# Side-chain edits in a minibinder against Vibrio phosphoglycolate phosphatase

The binder covers a largely hydrophobic surface of Vibrio phosphoglycolate phosphatase, formed by β-strands and the helices and loops beside them. Every structure and binding outcome described here is predicted by computation, not measured.

Target sequence: MIFYAQTGHKLSHLYANVKSTLTELKNAGFTLALVTNKPSKFVPEVLEQHGIDHFFSDVIGGDTFPNKKPDPMALNWLLEKHQLTAQQMLMVGDSKNDILAAKNVGCPSFGLTYGYNHGEPIADAGPDFVADDIAALLEVVLVSA

Starting binder, 79 residues: MTIKEKILEAAKEIGLEDVTVQLNAKTEDNQEGTIFKKIGNKLILVAEVKYKKEDDEYIINIILADEEIDFKFIALDIL

The two are predicted to dock like this:
Amino acid sequence: MIFYAQTGHKLSHLYANVKSTLTELKNAGFTLALVTNKPSKFVPEVLEQHGIDHFFSDVIGGDTFPNKKPDPMALNWLLEKHQLTAQQMLMVGDSKNDILAAKNVGCPSFGLTYGYNHGEPIADAGPDFVADDIAALLEVVLVSA
Amino acid sequence: MTIKEKILEAAKEIGLEDVTVQLNAKTEDNQEGTIFKKIGNKLILVAEVKYKKEDDEYIINIILADEEIDFKFIALDIL
Repeated sequence: MIFYAQTGHKLSHLYANVKSTLTELKNAGFTLALVTNKPSKFVPEVLEQHGIDHFFSDVIGGDTFPNKKPDPMALNWLLEKHQLTAQQMLMVGDSKNDILAAKNVGCPSFGLTYGYNHGEPIADAGPDFVADDIAALLEVVLVSA
Repeated sequence: MTIKEKILEAAKEIGLEDVTVQLNAKTEDNQEGTIFKKIGNKLILVAEVKYKKEDDEYIINIILADEEIDFKFIALDIL
């Protein structure tokens, strides 16, 4: 609890383009899931406070499965549930755990530079894409004309 | 050497460098994969791969392609 409150950032403060980006992704037909290592009991309230709870088909906390990121268990479960191949799913995150989980499941990854990562650049984890603004995700996933 | 490393070596021999290999975990035999390359802000499927293990060797077939990857699903950690 204390660690979450001290290191977590309010979504509207740190992620100015999050809601608009999620809206555009949803309107373009993407299915979205939240996969966090934070305890699942705290996640719904945070999502609701920021008005983004309705975007996600699945909300997976750190205790939803026996193993959490960088273990690929949650991502494998999503691939099976939604009948996806690994290349059809993109993992977006601001921690090396997100990038390593993607590598472990065999899917591409998009690293955000503004998260807490113990002072290490997320690029060092080897994501396929790196950006400082989640809106850049739209350029990656929307098919070129 | 892992199968991914062997596929990367084979890809390099035919001119596919600075690429990533994904093995398709959903195939029954885990004997298929894709090779992609990042170009600008897009991932391009540059090859499909099929492989078969016979005793101590792999037989690797690389089929060239040139298509943008069509994502359907996004998993996010934004909290």

In the starting model, the binder's C-terminal strand, residues 73–77, lies between two target strands and forms backbone hydrogen bonds with both. Binder residues 36–43 meet a second patch around target P108, F129 and E139. Each variant is made from, and compared with, the parent, meaning the best design so far.

## The C-terminal strand and its flanks

The first variant combines Q22H with F73L and ranks better, becoming the parent. Binder H22 hydrogen-bonds to target D128, whereas the glutamine rested against target Q87 and G106. On the C-terminal strand, L73 gives up target A33 but keeps the backbone pairing and its contacts with target T31, L78, H82, L84 and M89. The new polar contact, an easier fit for leucine, or both could account for the gain.

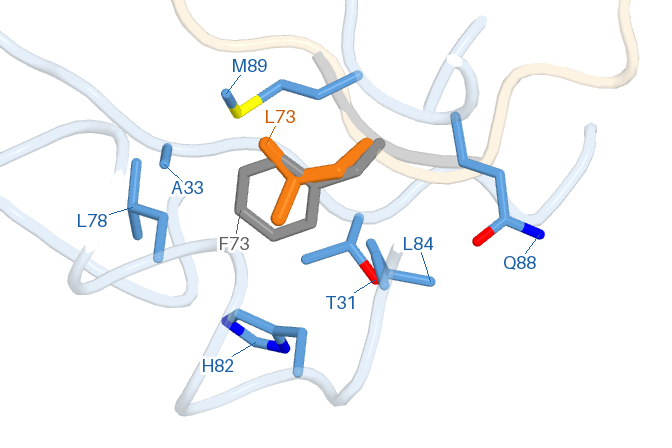
Binder F73L, with the old side chain in gray, the new one in orange, and target residues including T31, A33, H82 and M89 in blue. Only one of the repeated predictions is pictured each time, with dashes for its possible hydrogen bonds; the text follows the consensus of the predictions, so the two can differ.

L79M leaves computed binding about the same, and the parent is retained. At the binder's C-terminus, methionine still touches target L34 and V43, trading side-chain contact with target K38 and L47 for V46. One flexible hydrophobic residue appears to substitute adequately for another.

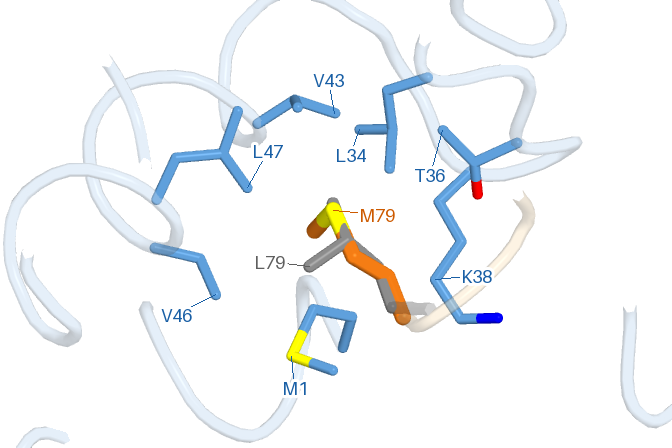
Binder L79M beside target L34, K38, V43, V46 and L47.

Together, I69H and K72I are expected to reduce affinity and are not kept. In the loop before the strand, H69 gains a hydrogen bond to the backbone of target Q87, which isoleucine only grazed, while I72 reproduces the lysine's contacts. Elsewhere, binder L73 loses target L78, and the backbone of binder L79 loses its hydrogen bond to target K38. These indirect losses may matter, but the local contacts do not explain the result.

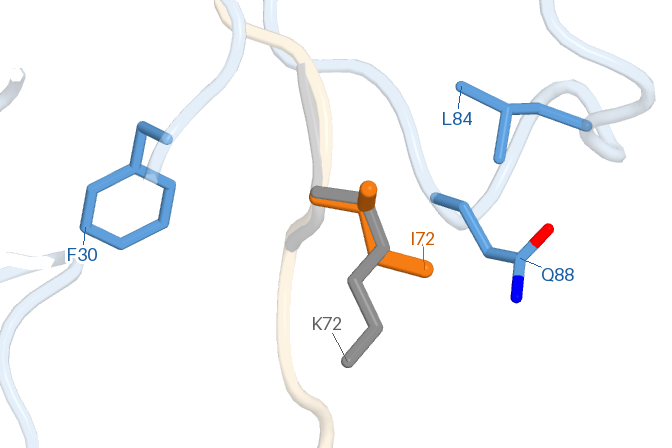
Binder K72I with target F30, L84 and Q88.

With H22P and L73F, computed binding goes down, so the parent stands. Proline removes the hydrogen bond to target D128 and, lacking an amide hydrogen, is generally ill suited to a strand such as the one holding position 22. Binder F73 regains target A33, but binder K72 loses target L84. Either edit could be responsible.

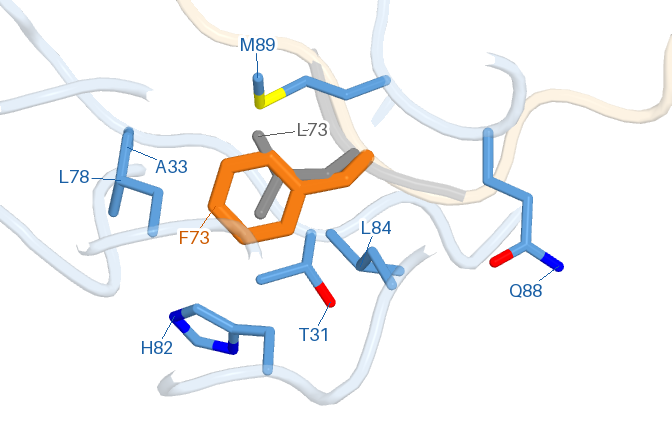
Binder L73F among target T31, A33, L78, H82 and M89.

The pair T34A and L76I ranks better, and both edits are carried forward. On the binder's second strand, A34 gives up the threonine's contact with target Q87. Binder I76 keeps its backbone bonds to target A33 and V35 and its contact with target V92, while exchanging target L22 for F56. Binder A75 also gains contact with target M89. A β-branched residue favors strand geometry, which may help at position 76, although the two edits are not tested separately.

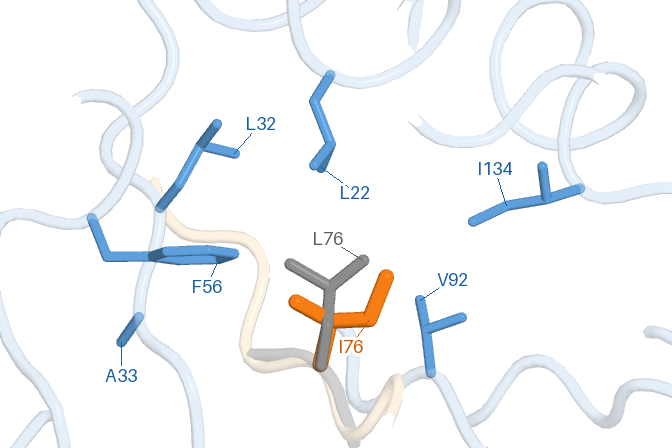
Binder L76I with target L22, A33, F56 and V92.

Combining A34T with L73F lowers computed binding, and neither is kept. The restored threonine only brushes target Q87. Phenylalanine again reaches target A33, but binder F71 loses target Q88, and binder A25 and K42 lose hydrogen bonds to the target backbone. Both variants that restore F73 rank worse, suggesting that the ring fits less well than leucine, though each includes another edit.

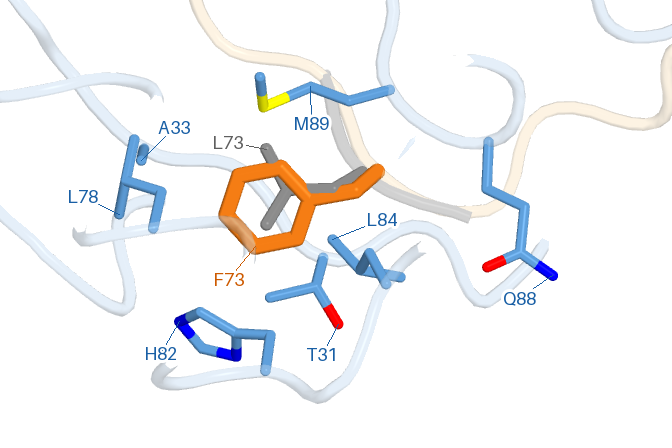
Binder L73F beside target A33, H82, L84, Q88 and M89.

A75F alone is expected to reduce affinity, so alanine stays. Binder A75 sits mid-strand against target M89 and M91, and phenylalanine extends further to target V35, L75 and L78. Its neighbors rearrange, however: binder I74 loses target L90 while gaining L25 and V141, and binder I76 loses target V92. The ring probably disturbs the seating of the strand, at a cost that its extra contacts do not repay.

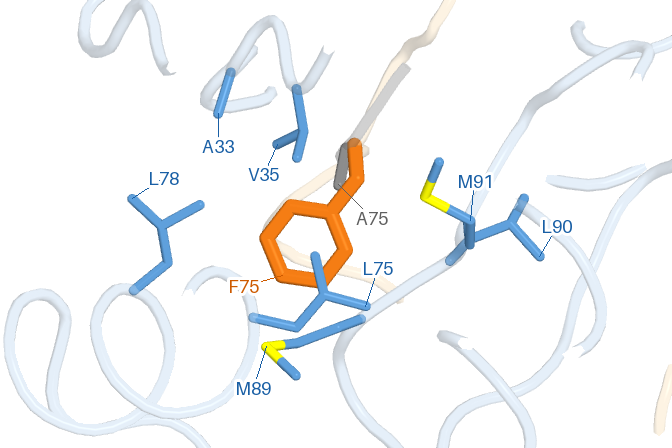
Binder A75F among target V35, L75, L78, M89 and M91.

The variant carrying H22W and A75I ranks far worse and is dropped. Tryptophan spreads over target G106, C107, P108 and D128 but lacks the histidine's hydrogen bond to D128. Binder I75 adds target V35 and L75, while binder L73 loses target H82 and binder I74 again loses target L90. Crowding of the strand and loss of the polar contact may both contribute.

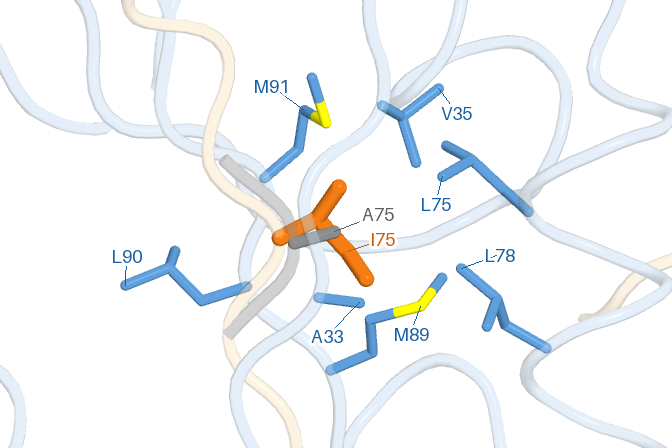
Binder A75I with target V35, L75, M89 and M91.

When F71L accompanies A75I, computed binding goes down and the parent is unchanged. In the loop before the strand, leucine retains target Q88, M89, L90 and V141 but no longer reaches target P108 as the ring did. Binder I75 makes the same contacts as in the preceding variant, with the same losses at binder L73 and I74. This recurrence supports the idea that bulk at position 75 displaces its neighbors.

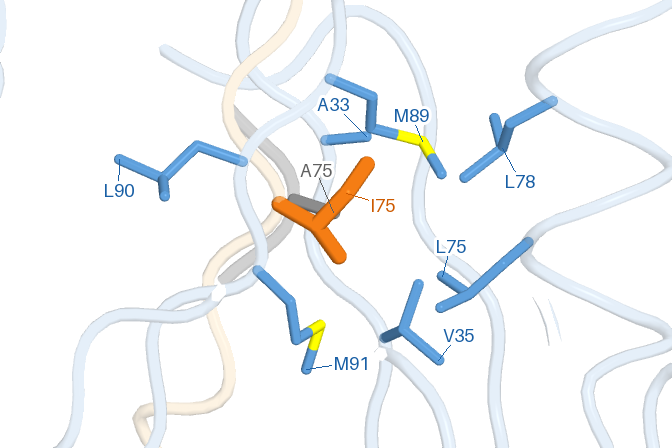
Binder A75I beside target A33, V35, L75, L90 and M91.

## The patch around target P108 and D128

K4D with H22Y ranks about the same as the parent, which is retained. Binder position 4 lies in a helix and makes no lasting target contact with either charge. Tyrosine at 22 covers the same target residues as tryptophan did, yet preserves the hydrogen bond to target D128. A larger ring thus seems tolerable here, with no evident benefit from the added surface.

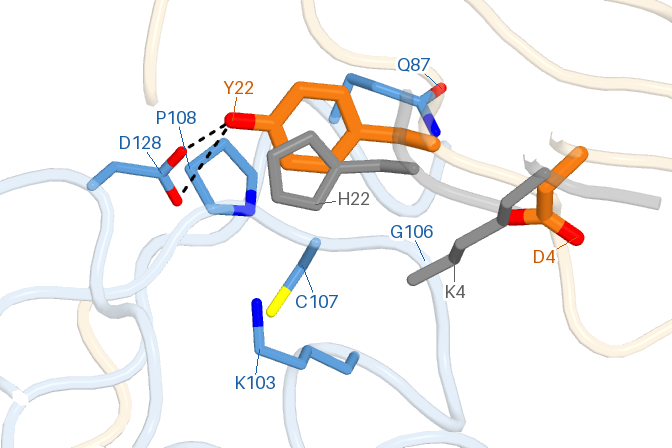
Binder H22Y and K4D, with target G106, C107, P108 and D128.

N24G and L43E together are expected to reduce affinity and are discarded. Binder N24, in a loop, had only glancing contacts, whereas L43 on the third strand lay against target P108, D128 and F129. Neither replacement holds a steady contact. The binder shifts, losing the hydrogen bonds from its H22 to target D128 and from its A25 to target V105. A carboxylate plausibly suits this partly hydrophobic, partly acidic patch poorly, though glycine's flexibility may also count.

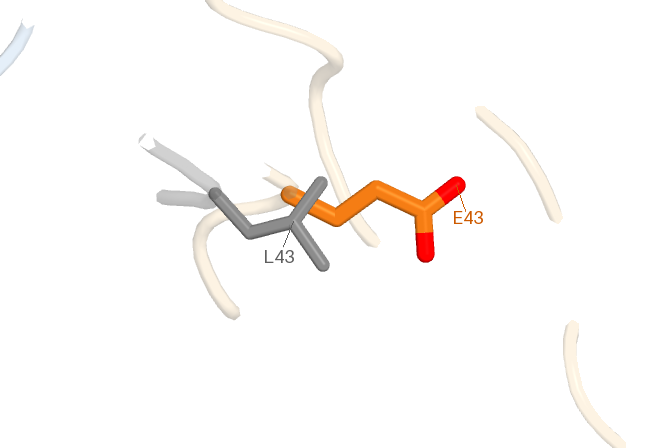
Binder L43E, with the old binder laid onto the new pose and no target residue near enough to draw.

## Side chains along the strand and at the C-terminus

Computed binding goes down with A75F and L79S, and the parent stays. Binder F75 again reaches additional hydrophobic residues while its neighbors lose target L90 and V92. Serine at 79 hydrogen-bonds to target D94 but abandons the leucine's contacts, including target I2, L34, V43 and L47. Because A75F is unfavorable alone, the serine's share of the decline is uncertain.

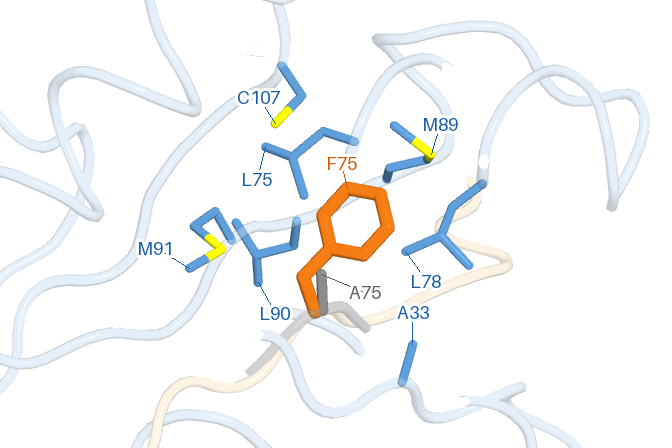
Binder A75F with target L75, L78, M89, M91 and C107.

I69L with L73V has little effect on expected affinity and is not adopted. Binder L69 settles more closely against target Q87, and V73 keeps the leucine's contacts with target T31, H82, L84 and M89, along with the backbone pairing. A smaller aliphatic side chain appears sufficient at 73.

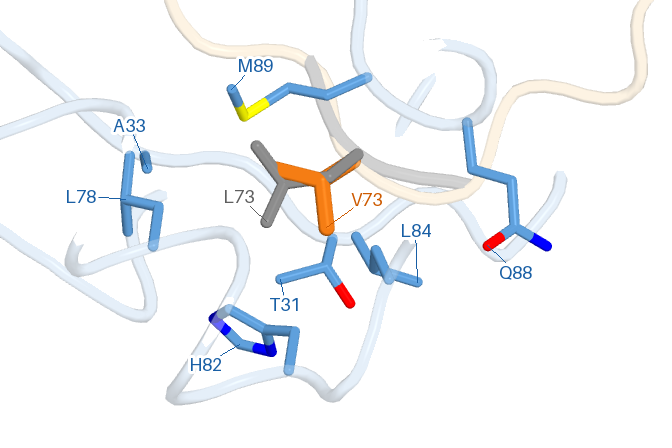
Binder L73V among target T31, H82, L84 and M89.

The combination of L73K and L79Q ranks worse and is set aside. Lysine keeps the leucine's contacts and adds hydrogen bonds to target T31 and S57 and a salt bridge to target D58. Glutamine hydrogen-bonds to target K38 but forfeits the terminal leucine's hydrophobic contacts, and binder I76 loses target F56 and V92. The new polar bonds may not offset the lost packing and the cost of stripping water from polar groups.

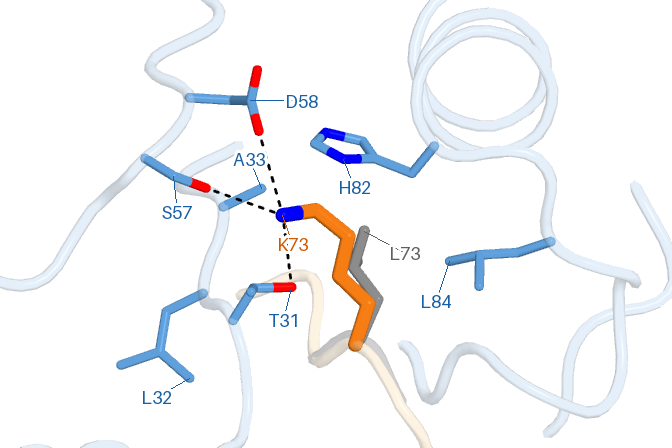
Binder L73K beside target T31, S57, D58, H82 and L84.

## The binder's third strand

L43D with A75L sends computed binding sharply down, and neither edit is kept. Like glutamate, aspartate at 43 loses the leucine's hold on target P108, D128 and F129. The binder again shifts, and its H22 and A25 lose their hydrogen bonds to the target. Leucine at 75 reaches target V35, L75 and L78, as phenylalanine did. The large drop probably reflects both a mismatched charge and a crowded strand.

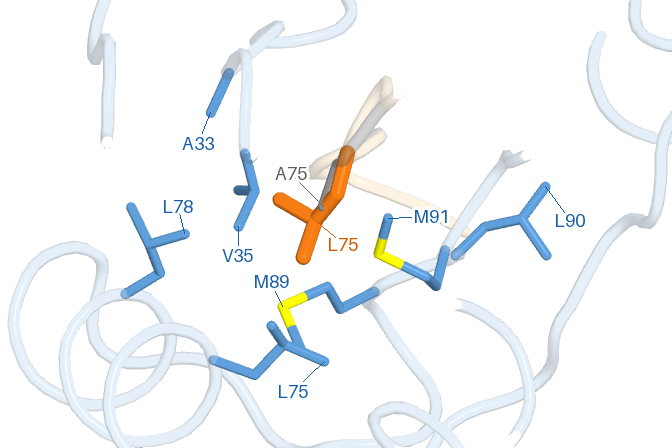
Binder A75L among target V35, L75, L78, M89 and M91.

K42M alone is expected to enhance affinity and is carried forward. The lysine hydrogen-bonded to the backbone of target E139, V140 and L142, whereas methionine nestles against target F110, A136 and V140. The surrounding interface rearranges: binder H22 moves its hydrogen bond from target D128 to D124 and touches target A123, while binder A25 loses its bond to target V105. The gain belongs to this edit and plausibly comes from burying hydrophobic surface, from the altered seating, or from both.

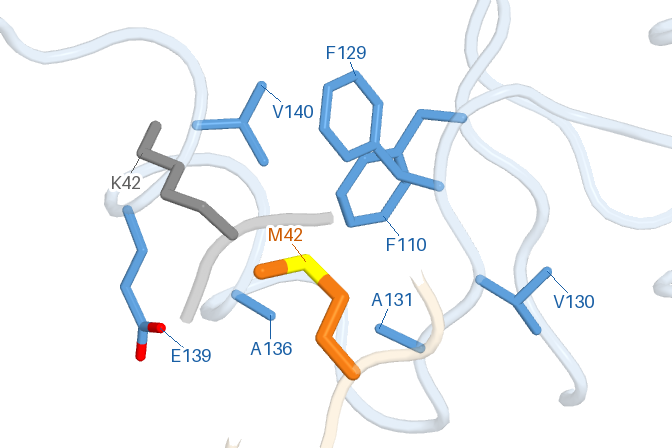
Binder K42M, with the old binder laid onto the new pose, beside target F110, A136, E139 and V140.

## The whole interface

The best design carries Q22H, T34A, K42M, F73L and L76I. It ranks far better than the starting binder, and its interface is predicted with confidence.

Final binder: MTIKEKILEAAKEIGLEDVTVHLNAKTEDNQEGAIFKKIGNMLILVAEVKYKKEDDEYIINIILADEEIDFKLIAIDIL

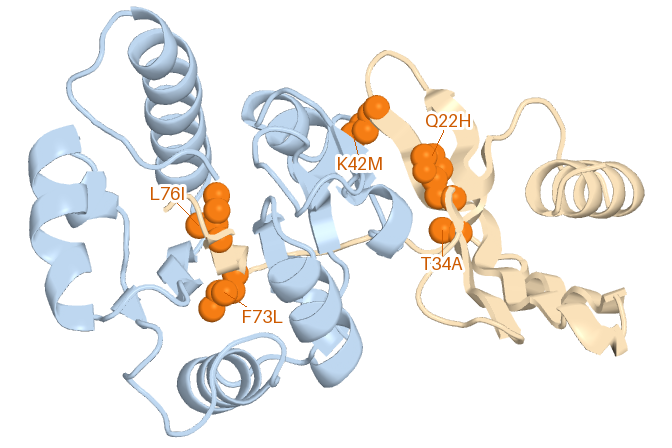
The final complex, with the target in pale blue, the binder in pale orange, and side chains that differ from the start as orange spheres.

The predictions favor a binder whose residues 72–77 pair through their backbone with target T31–V35 on one side and Q88–V92 on the other. Along this strand, fit appears to matter more than added contact. Alanine is preferred at binder position 75, where every variant with phenylalanine, isoleucine or leucine ranks worse. On evidence from paired edits, position 73 suits leucine or valine, 76 suits isoleucine, and 71 is best left as phenylalanine. Position 79 accepts leucine or methionine against target L34 and V43.

At the second patch, the final model pairs the backbones of binder L43 and L45 with target V130 and D128. Here the predictions favor methionine at binder position 42, leucine at 43, and a ring that can donate a hydrogen bond to a target aspartate at 22, such as histidine or tyrosine. They argue most directly against bulk at 75 and, less certainly, against acidic residues at 43, proline or tryptophan at 22, phenylalanine or lysine at 73, and polar residues at 79.